Client: A lone methionine sits among the aromatic residues of this mostly helical site on EngB, a probable GTP-binding protein from Lactobacillus delbrueckii subsp. bulgaricus.

The target is: MIINQSEFSVSAVKASQYPEGGLDEIALAGRSNVGKSSFINTLLQRKNLARTSSSPGKTQTLNFYRVDSDQADFYLVDVPGYGYAKVSKKQREEFGEMIQDYLETRAYLKGLILMIDGRHEPTVDDIAMYDYAQYLNLPILLVATKMDKIKKNAFNKTEAAFRKHLNLNKDNVTFLPFSSVTKLNVDQVKDWIQARLYEE

The starting nanobody is: EVQLVESGGRLVRTGGSLRLSCAASGLTSSIPAESWFRQAPGKEREVVADILPLSGYTWHADFVKGRFTISRDNAKNTVYLQMNSLKPEDTAVYYCARSNGLFPSDPDHWGQGTQVTVSS

A model of the two together, with the target as the first chain:
Amino acid sequence: MIINQSEFSVSAVKASQYPEGGLDEIALAGRSNVGKSSFINTLLQRKNLARTSSSPGKTQTLNFYRVDSDQADFYLVDVPGYGYAKVSKKQREEFGEMIQDYLETRAYLKGLILMIDGRHEPTVDDIAMYDYAQYLNLPILLVATKMDKIKKNAFNKTEAAFRKHLNLNKDNVTFLPFSSVTKLNVDQVKDWIQARLYEE
Amino acid sequence: EVQLVESGGRLVRTGGSLRLSCAASGLTSSIPAESWFRQAPGKEREVVADILPLSGYTWHADFVKGRFTISRDNAKNTVYLQMNSLKPEDTAVYYCARSNGLFPSDPDHWGQGTQVTVSS
Repeated sequence: MIINQSEFSVSAVKASQYPEGGLDEIALAGRSNVGKSSFINTLLQRKNLARTSSSPGKTQTLNFYRVDSDQADFYLVDVPGYGYAKVSKKQREEFGEMIQDYLETRAYLKGLILMIDGRHEPTVDDIAMYDYAQYLNLPILLVATKMDKIKKNAFNKTEAAFRKHLNLNKDNVTFLPFSSVTKLNVDQVKDWIQARLYEE
Repeated sequence: EVQLVESGGRLVRTGGSLRLSCAASGLTSSIPAESWFRQAPGKEREVVADILPLSGYTWHADFVKGRFTISRDNAKNTVYLQMNSLKPEDTAVYYCARSNGLFPSDPDHWGQGTQVTVSS
């Protein structure tokens, strides 16, 4: 897959604001500060397309990035980072509803990329998101981020830690170590996305 | 409108066992996550165990070292904490907690607590 063009399209908090036109969608999820913006920019070969800004009290949105490639055109859907502690109870409830509504009802959603910091074991929130994606029977790419910060001979230990908390022996989940710094497995991420866009 | 009621806390001897219960009532249309927390006098509240009802996944804090087991009876909408090999350090008020959102790290609802006291 060769990315020809990418651009921010729209922010949405409810279904009436989602893009029209029927393009397939790949969602990105992870805790705040997992490196999701760096992942988007690395994947799409851009410097500042996705921003890493996060402020208390700021409205959280789904951000749709249109991606035109030599294989297919699609949306990359940036789900707001979870686990941000400095928001009100009302804001947390609205955030959860927005994410659940999107993941449950969006017919064009073809898979979820779940990003977890590879330096740490999965958090309970990471496991809850994984469980929810499995409940919805979504294809899952499980990405261990920041793998440039651990030794290569420890990569199997990272996968083992993830297996301790997650069931990776299912047909709908793929595990990849990743780094925005070294661009580790960028092509394998693109291959996974391409395979989702050709599934029935 | 979600109400959580803990029960089963009492005085037990070191090495004893105890089972805590938390009955939930109210809205149950979300995908909840449920937890046990504890707070000893003069200490911060700390998570003891979590359960994710969709998968049955359970997590337990290291300080309970397989001595405690969280479980759930879906038909009764009740979460349990089986506590074995109790130590004086386990003396605390135990709270059940529930998140109505997707993410369990920020519980929305708390019970009133049940006192567990472990004597030497």

How do they meet?

Consultant: All structures and outcomes here are model predictions rather than experimental findings. Numbering runs sequentially along each chain, without an antibody scheme. That methionine, target M129, touches F103 in the binder's CDR3, a loop that also reaches target Y82, R92 and D125. CDR2 lies along the target helix carrying I127, D131 and Y135, and all three loops meet target Y132.

Client: What does L54V do in CDR2?

Consultant: Computed binding probably goes down. Leucine rests against target Y132 and Y135; the shorter valine keeps Y135 but trades Y132 for D131, perhaps a poorer partner for a hydrocarbon. The starting design remains the parent, the design each variant builds on.

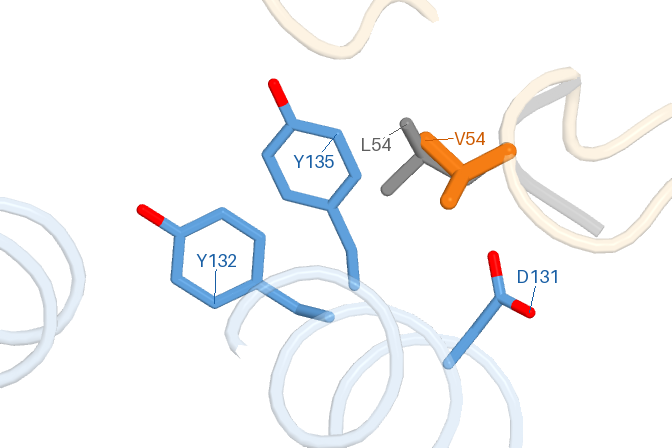
L54V beside target D131, Y132 and Y135, with the old side chain gray, the new orange and target residues blue. Dashes in these pictures mark polar contacts in a single prediction; the text goes by what most predictions agree on, which may be fewer bonds.

Client: And P32F/L54I/D106N?

Consultant: Predicted affinity is probably lower, so the parent stays. Binder I54 loses target Y132, as valine does, while N106 keeps target R92 and adds a hydrogen bond to the Y84 backbone. Binder position 32 has no steady contact either way. No single substitution can be blamed.

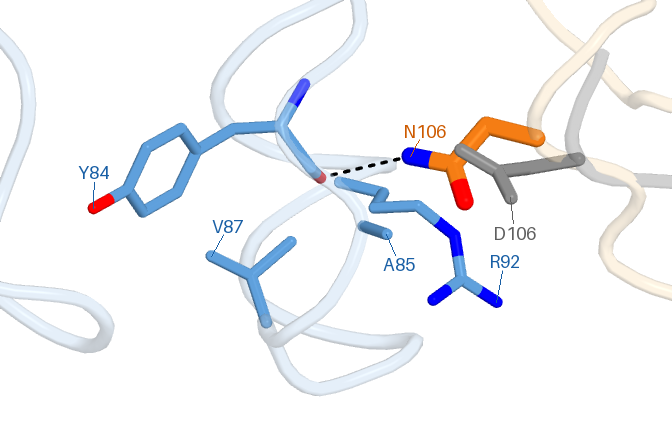
D106N with target Y84, A85, V87 and R92.

Client: What about A33S/L102I/D106Y?

Consultant: This variant is predicted to bind better and becomes the parent. Where binder L102 touches only target Y132, isoleucine also reaches Q100 and M129. Binder Y106 lies against target R92, as the aspartate does, and position 33 stays out of steady contact. Broader packing at 102 may help, but the three substitutions share the credit.

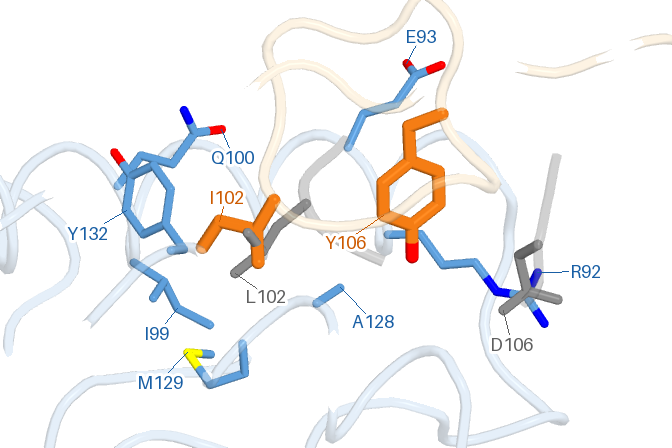
L102I/D106Y among target R92, E93, I99, Q100, A128, M129 and Y132.

Client: How does Y106E fare in CDR3?

Consultant: It is predicted to be deleterious, with some doubt, and is dropped. Glutamate keeps the contact with target R92 and adds a salt bridge, but binder F103 loses target F95. Pairing the charges may not repay the cost of removing their water.

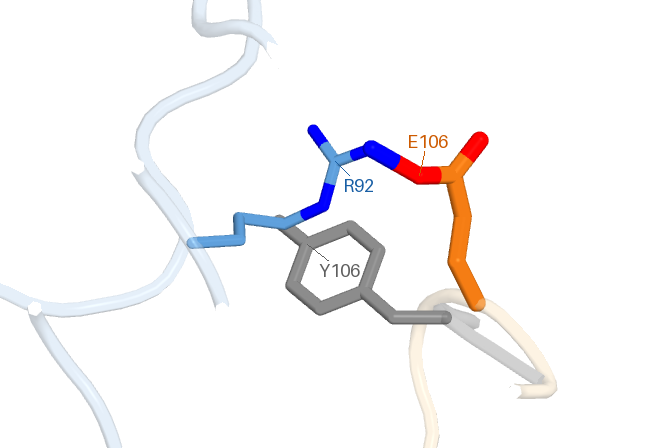
Y106E beside target R92, with the parent overlaid on the new pose.

Client: What happens with L52F in CDR2?

Consultant: Computed binding goes down, so leucine stays. Both side chains cover target V124, I127 and A128. The ring may crowd that patch, since binder Y57 loses target V124, and new hydrogen bonds from binder S30 evidently do not compensate.

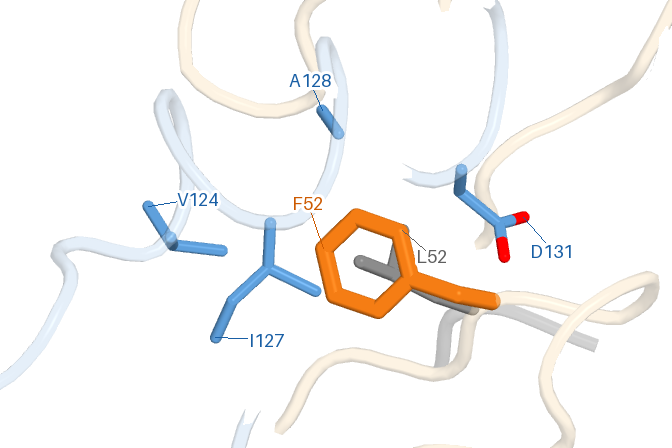
L52F against target V124, I127, A128 and D131.

Client: And Y106S?

Consultant: Predicted affinity is about the same, and the parent is retained. Serine still touches target R92. Elsewhere, binder Y57 regains a hydrogen bond to target H165 while binder I102 loses target M129, among other changes that may cancel out.

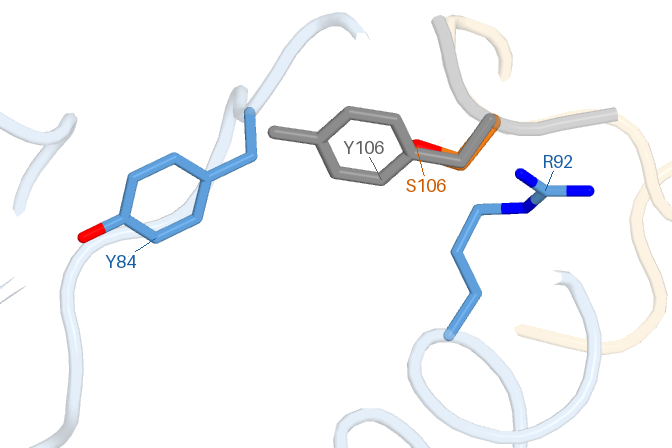
Y106S near target Y84 and R92, with the parent overlaid.

Client: What about Y106A?

Consultant: It is predicted to be neutral and is not carried forward. Even alanine reaches target R92, which suggests that the tyrosine ring contributes little on balance.

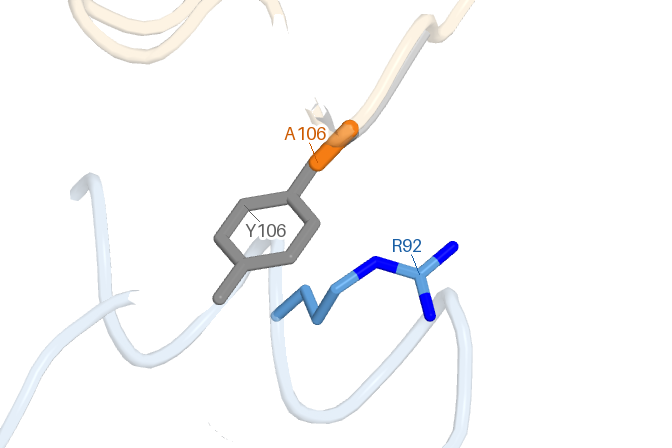
Y106A and target R92, with the parent superimposed.

Client: What does N100T do in CDR3?

Consultant: Computed binding holds level. Asparagine and threonine both only graze target Q100, so there seems little to gain or lose. The binder keeps N100.

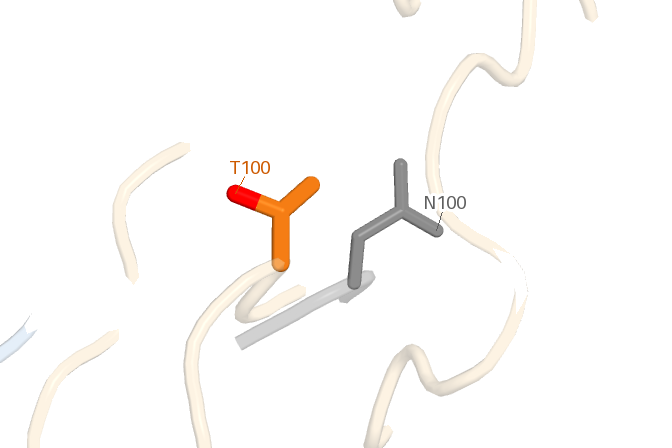
N100T, with no target residue near enough to draw.

Client: And I102W, further along that loop?

Consultant: The variant is predicted to bind about as well, and isoleucine stays. Tryptophan keeps target M129 and Y132, gives up Q100, and reaches target G96, I99 and L103, with a hydrogen bond to the G96 backbone. There is apparently room for a large ring, but the added contacts bring no predicted advantage.

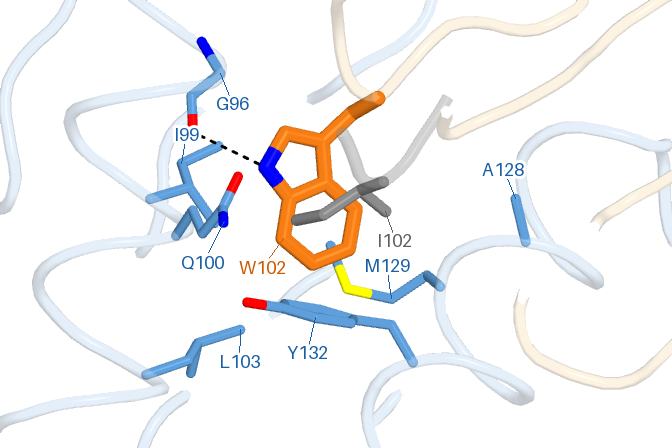
I102W among target G96, I99, Q100, L103, A128, M129 and Y132.

Client: How does Y106T compare?

Consultant: Predicted affinity is probably lower, leaving the parent in place. Threonine touches target K89 instead of R92, and the binder's I102 and F103 lose some packing. Its branch next to the backbone may unsettle CDR3 in a way serine and alanine do not.

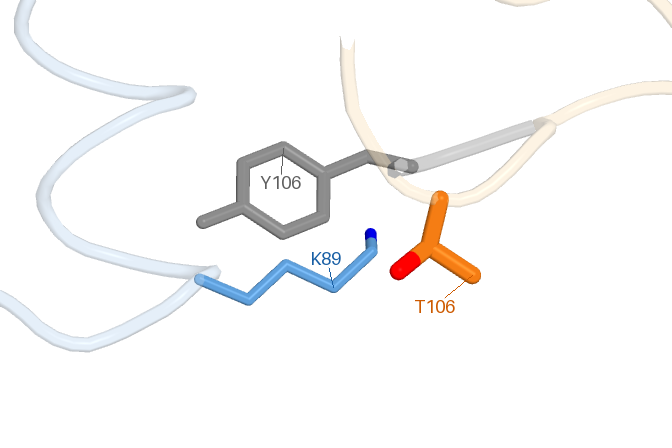
Y106T beside target K89, with the parent overlaid.

Client: And restoring the aspartate, Y106D?

Consultant: That variant is predicted to bind worse and is set aside. Aspartate keeps target R92, adding a salt bridge and a backbone hydrogen bond, but the pose shifts and binder I31 loses target Y135. The rearrangement may cost more than the charge pair returns.

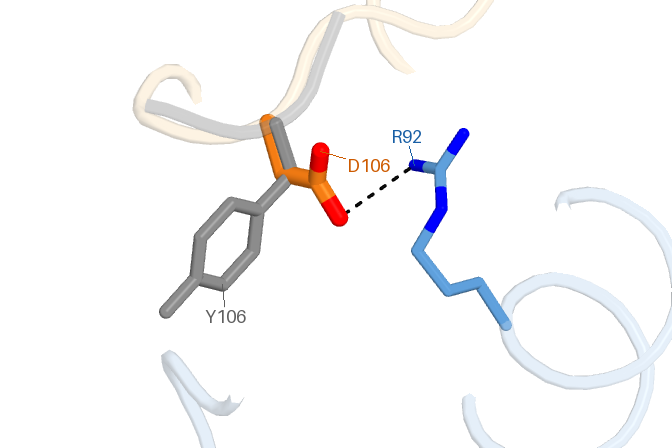
Y106D with target R92, the parent laid onto the new pose.

Client: What does P32F do alone in CDR1?

Consultant: Computed binding goes up, making this the parent. Neither residue touches the target steadily, so the effect is presumably indirect, perhaps through freeing the backbone from proline's constraint. Amid other exchanges, binder L54 regains target Y132 and binder Y57 again hydrogen-bonds to target H165. The earlier combination containing P32F, on a different parent, gives no sign of this gain.

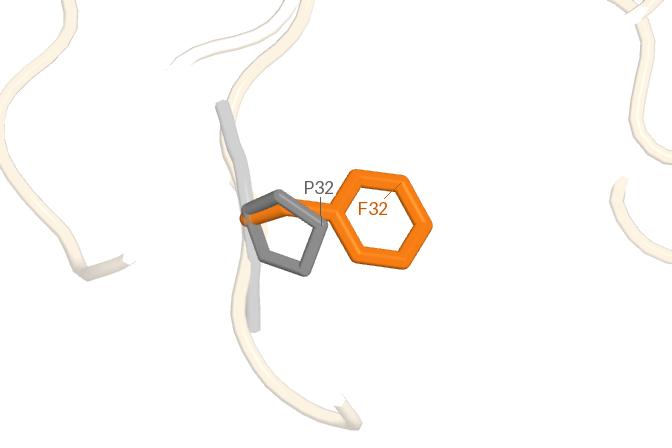
P32F with the parent overlaid and no target residue near enough to draw.

Client: And P53L in CDR2?

Consultant: It is predicted to be beneficial and is carried forward. Position 53 has no steady target contact before or after. However, binder F32 now meets target Y132, binder L54 adds target D131, and binder I102 adds target A128. Replacing the proline may let the loops settle more closely on the helix.

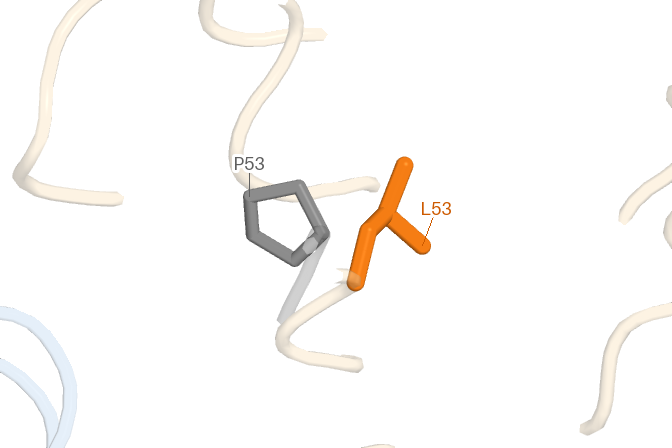
P53L, with no target residue within drawing range.

Client: What about F32L/L53I/Y106F?

Consultant: Predicted affinity is essentially unchanged, as is the choice of parent. Binder L32 keeps target Y132, binder F106 keeps target R92, and position 53 still lacks a steady partner. Together these conservative substitutions seem tolerated, although binder S105 loses its hydrogen bond to target D125.

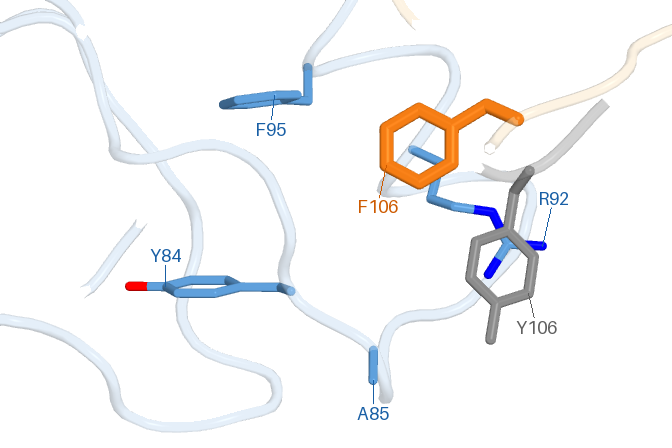
Y106F near target Y84, A85, R92 and F95.

Client: How does F103R fare in CDR3?

Consultant: Computed binding goes down sharply, so phenylalanine stays. Its ring nestles among target Y82, F95, D125 and M129. Arginine abandons them for target G96 and a salt bridge with E97; the pose shifts, and binder L52 loses target V124 and I127. A charged group probably cannot replace the ring in that largely hydrophobic pocket.

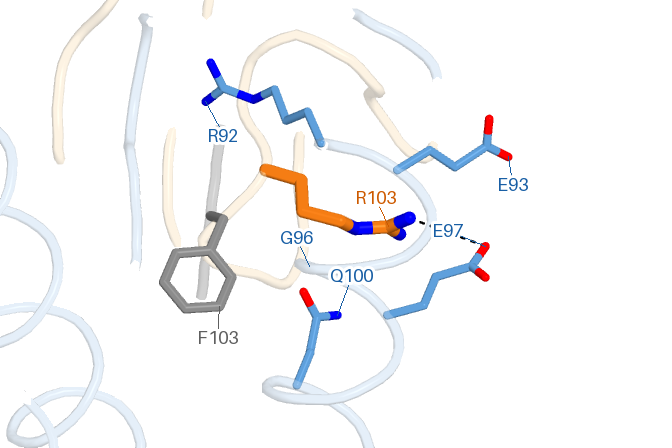
F103R with target R92, E93, G96, E97 and Q100, and the parent overlaid.

Client: And Y106D on the current parent?

Consultant: Here it is predicted to be neutral, and tyrosine is retained. Aspartate again adds a salt bridge to the contact with target R92, while binder S105 switches its hydrogen bonding from target D125 to Y84. This time the pose holds, perhaps steadied by binder F32 and L53, so a substitution's effect can depend on its parent.

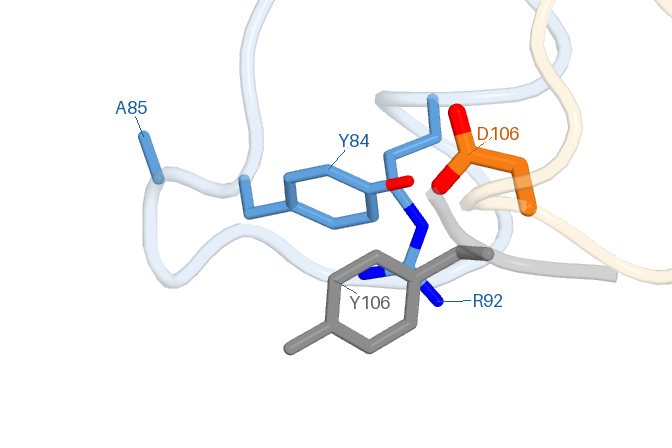
Y106D beside target Y84, A85 and R92.

Client: Which design comes out best overall?

Consultant: The one carrying P32F/A33S/P53L/L102I/D106Y. Its predicted affinity is far higher than the starting design's, and its interface is modelled with confidence.

Its sequence is: EVQLVESGGRLVRTGGSLRLSCAASGLTSSIFSESWFRQAPGKEREVVADILLLSGYTWHADFVKGRFTISRDNAKNTVYLQMNSLKPEDTAVYYCARSNGIFPSYPDHWGQGTQVTVSS

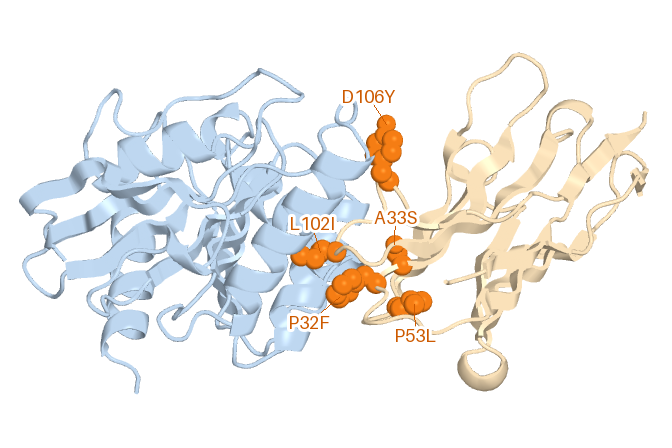
The final complex, target pale blue and binder pale orange, with side chains that differ from the start as orange spheres.

Client: So what does this target want from a binder?

Consultant: The predictions favor hydrophobic packing around target M129 and Y132. In CDR3, that means phenylalanine at 103 and a substantial nonpolar residue at 102, where isoleucine and tryptophan do equally well. In CDR2, they favor leucine at 52 over target V124, I127 and A128, and leucine at 54 against target Y132 and Y135. Binder S55 and Y57 add hydrogen bonds to target D131 and H165, though neither position is varied. The predictions also prefer hydrophobic residues to the prolines at binder positions 32 and 53.

Binder position 106 accepts tyrosine, serine or alanine, but threonine probably suits it less, and an acid paired with target R92 brings no predicted gain. The predictions argue against phenylalanine at binder 52, probably against valine at 54, and most strongly against arginine at 103.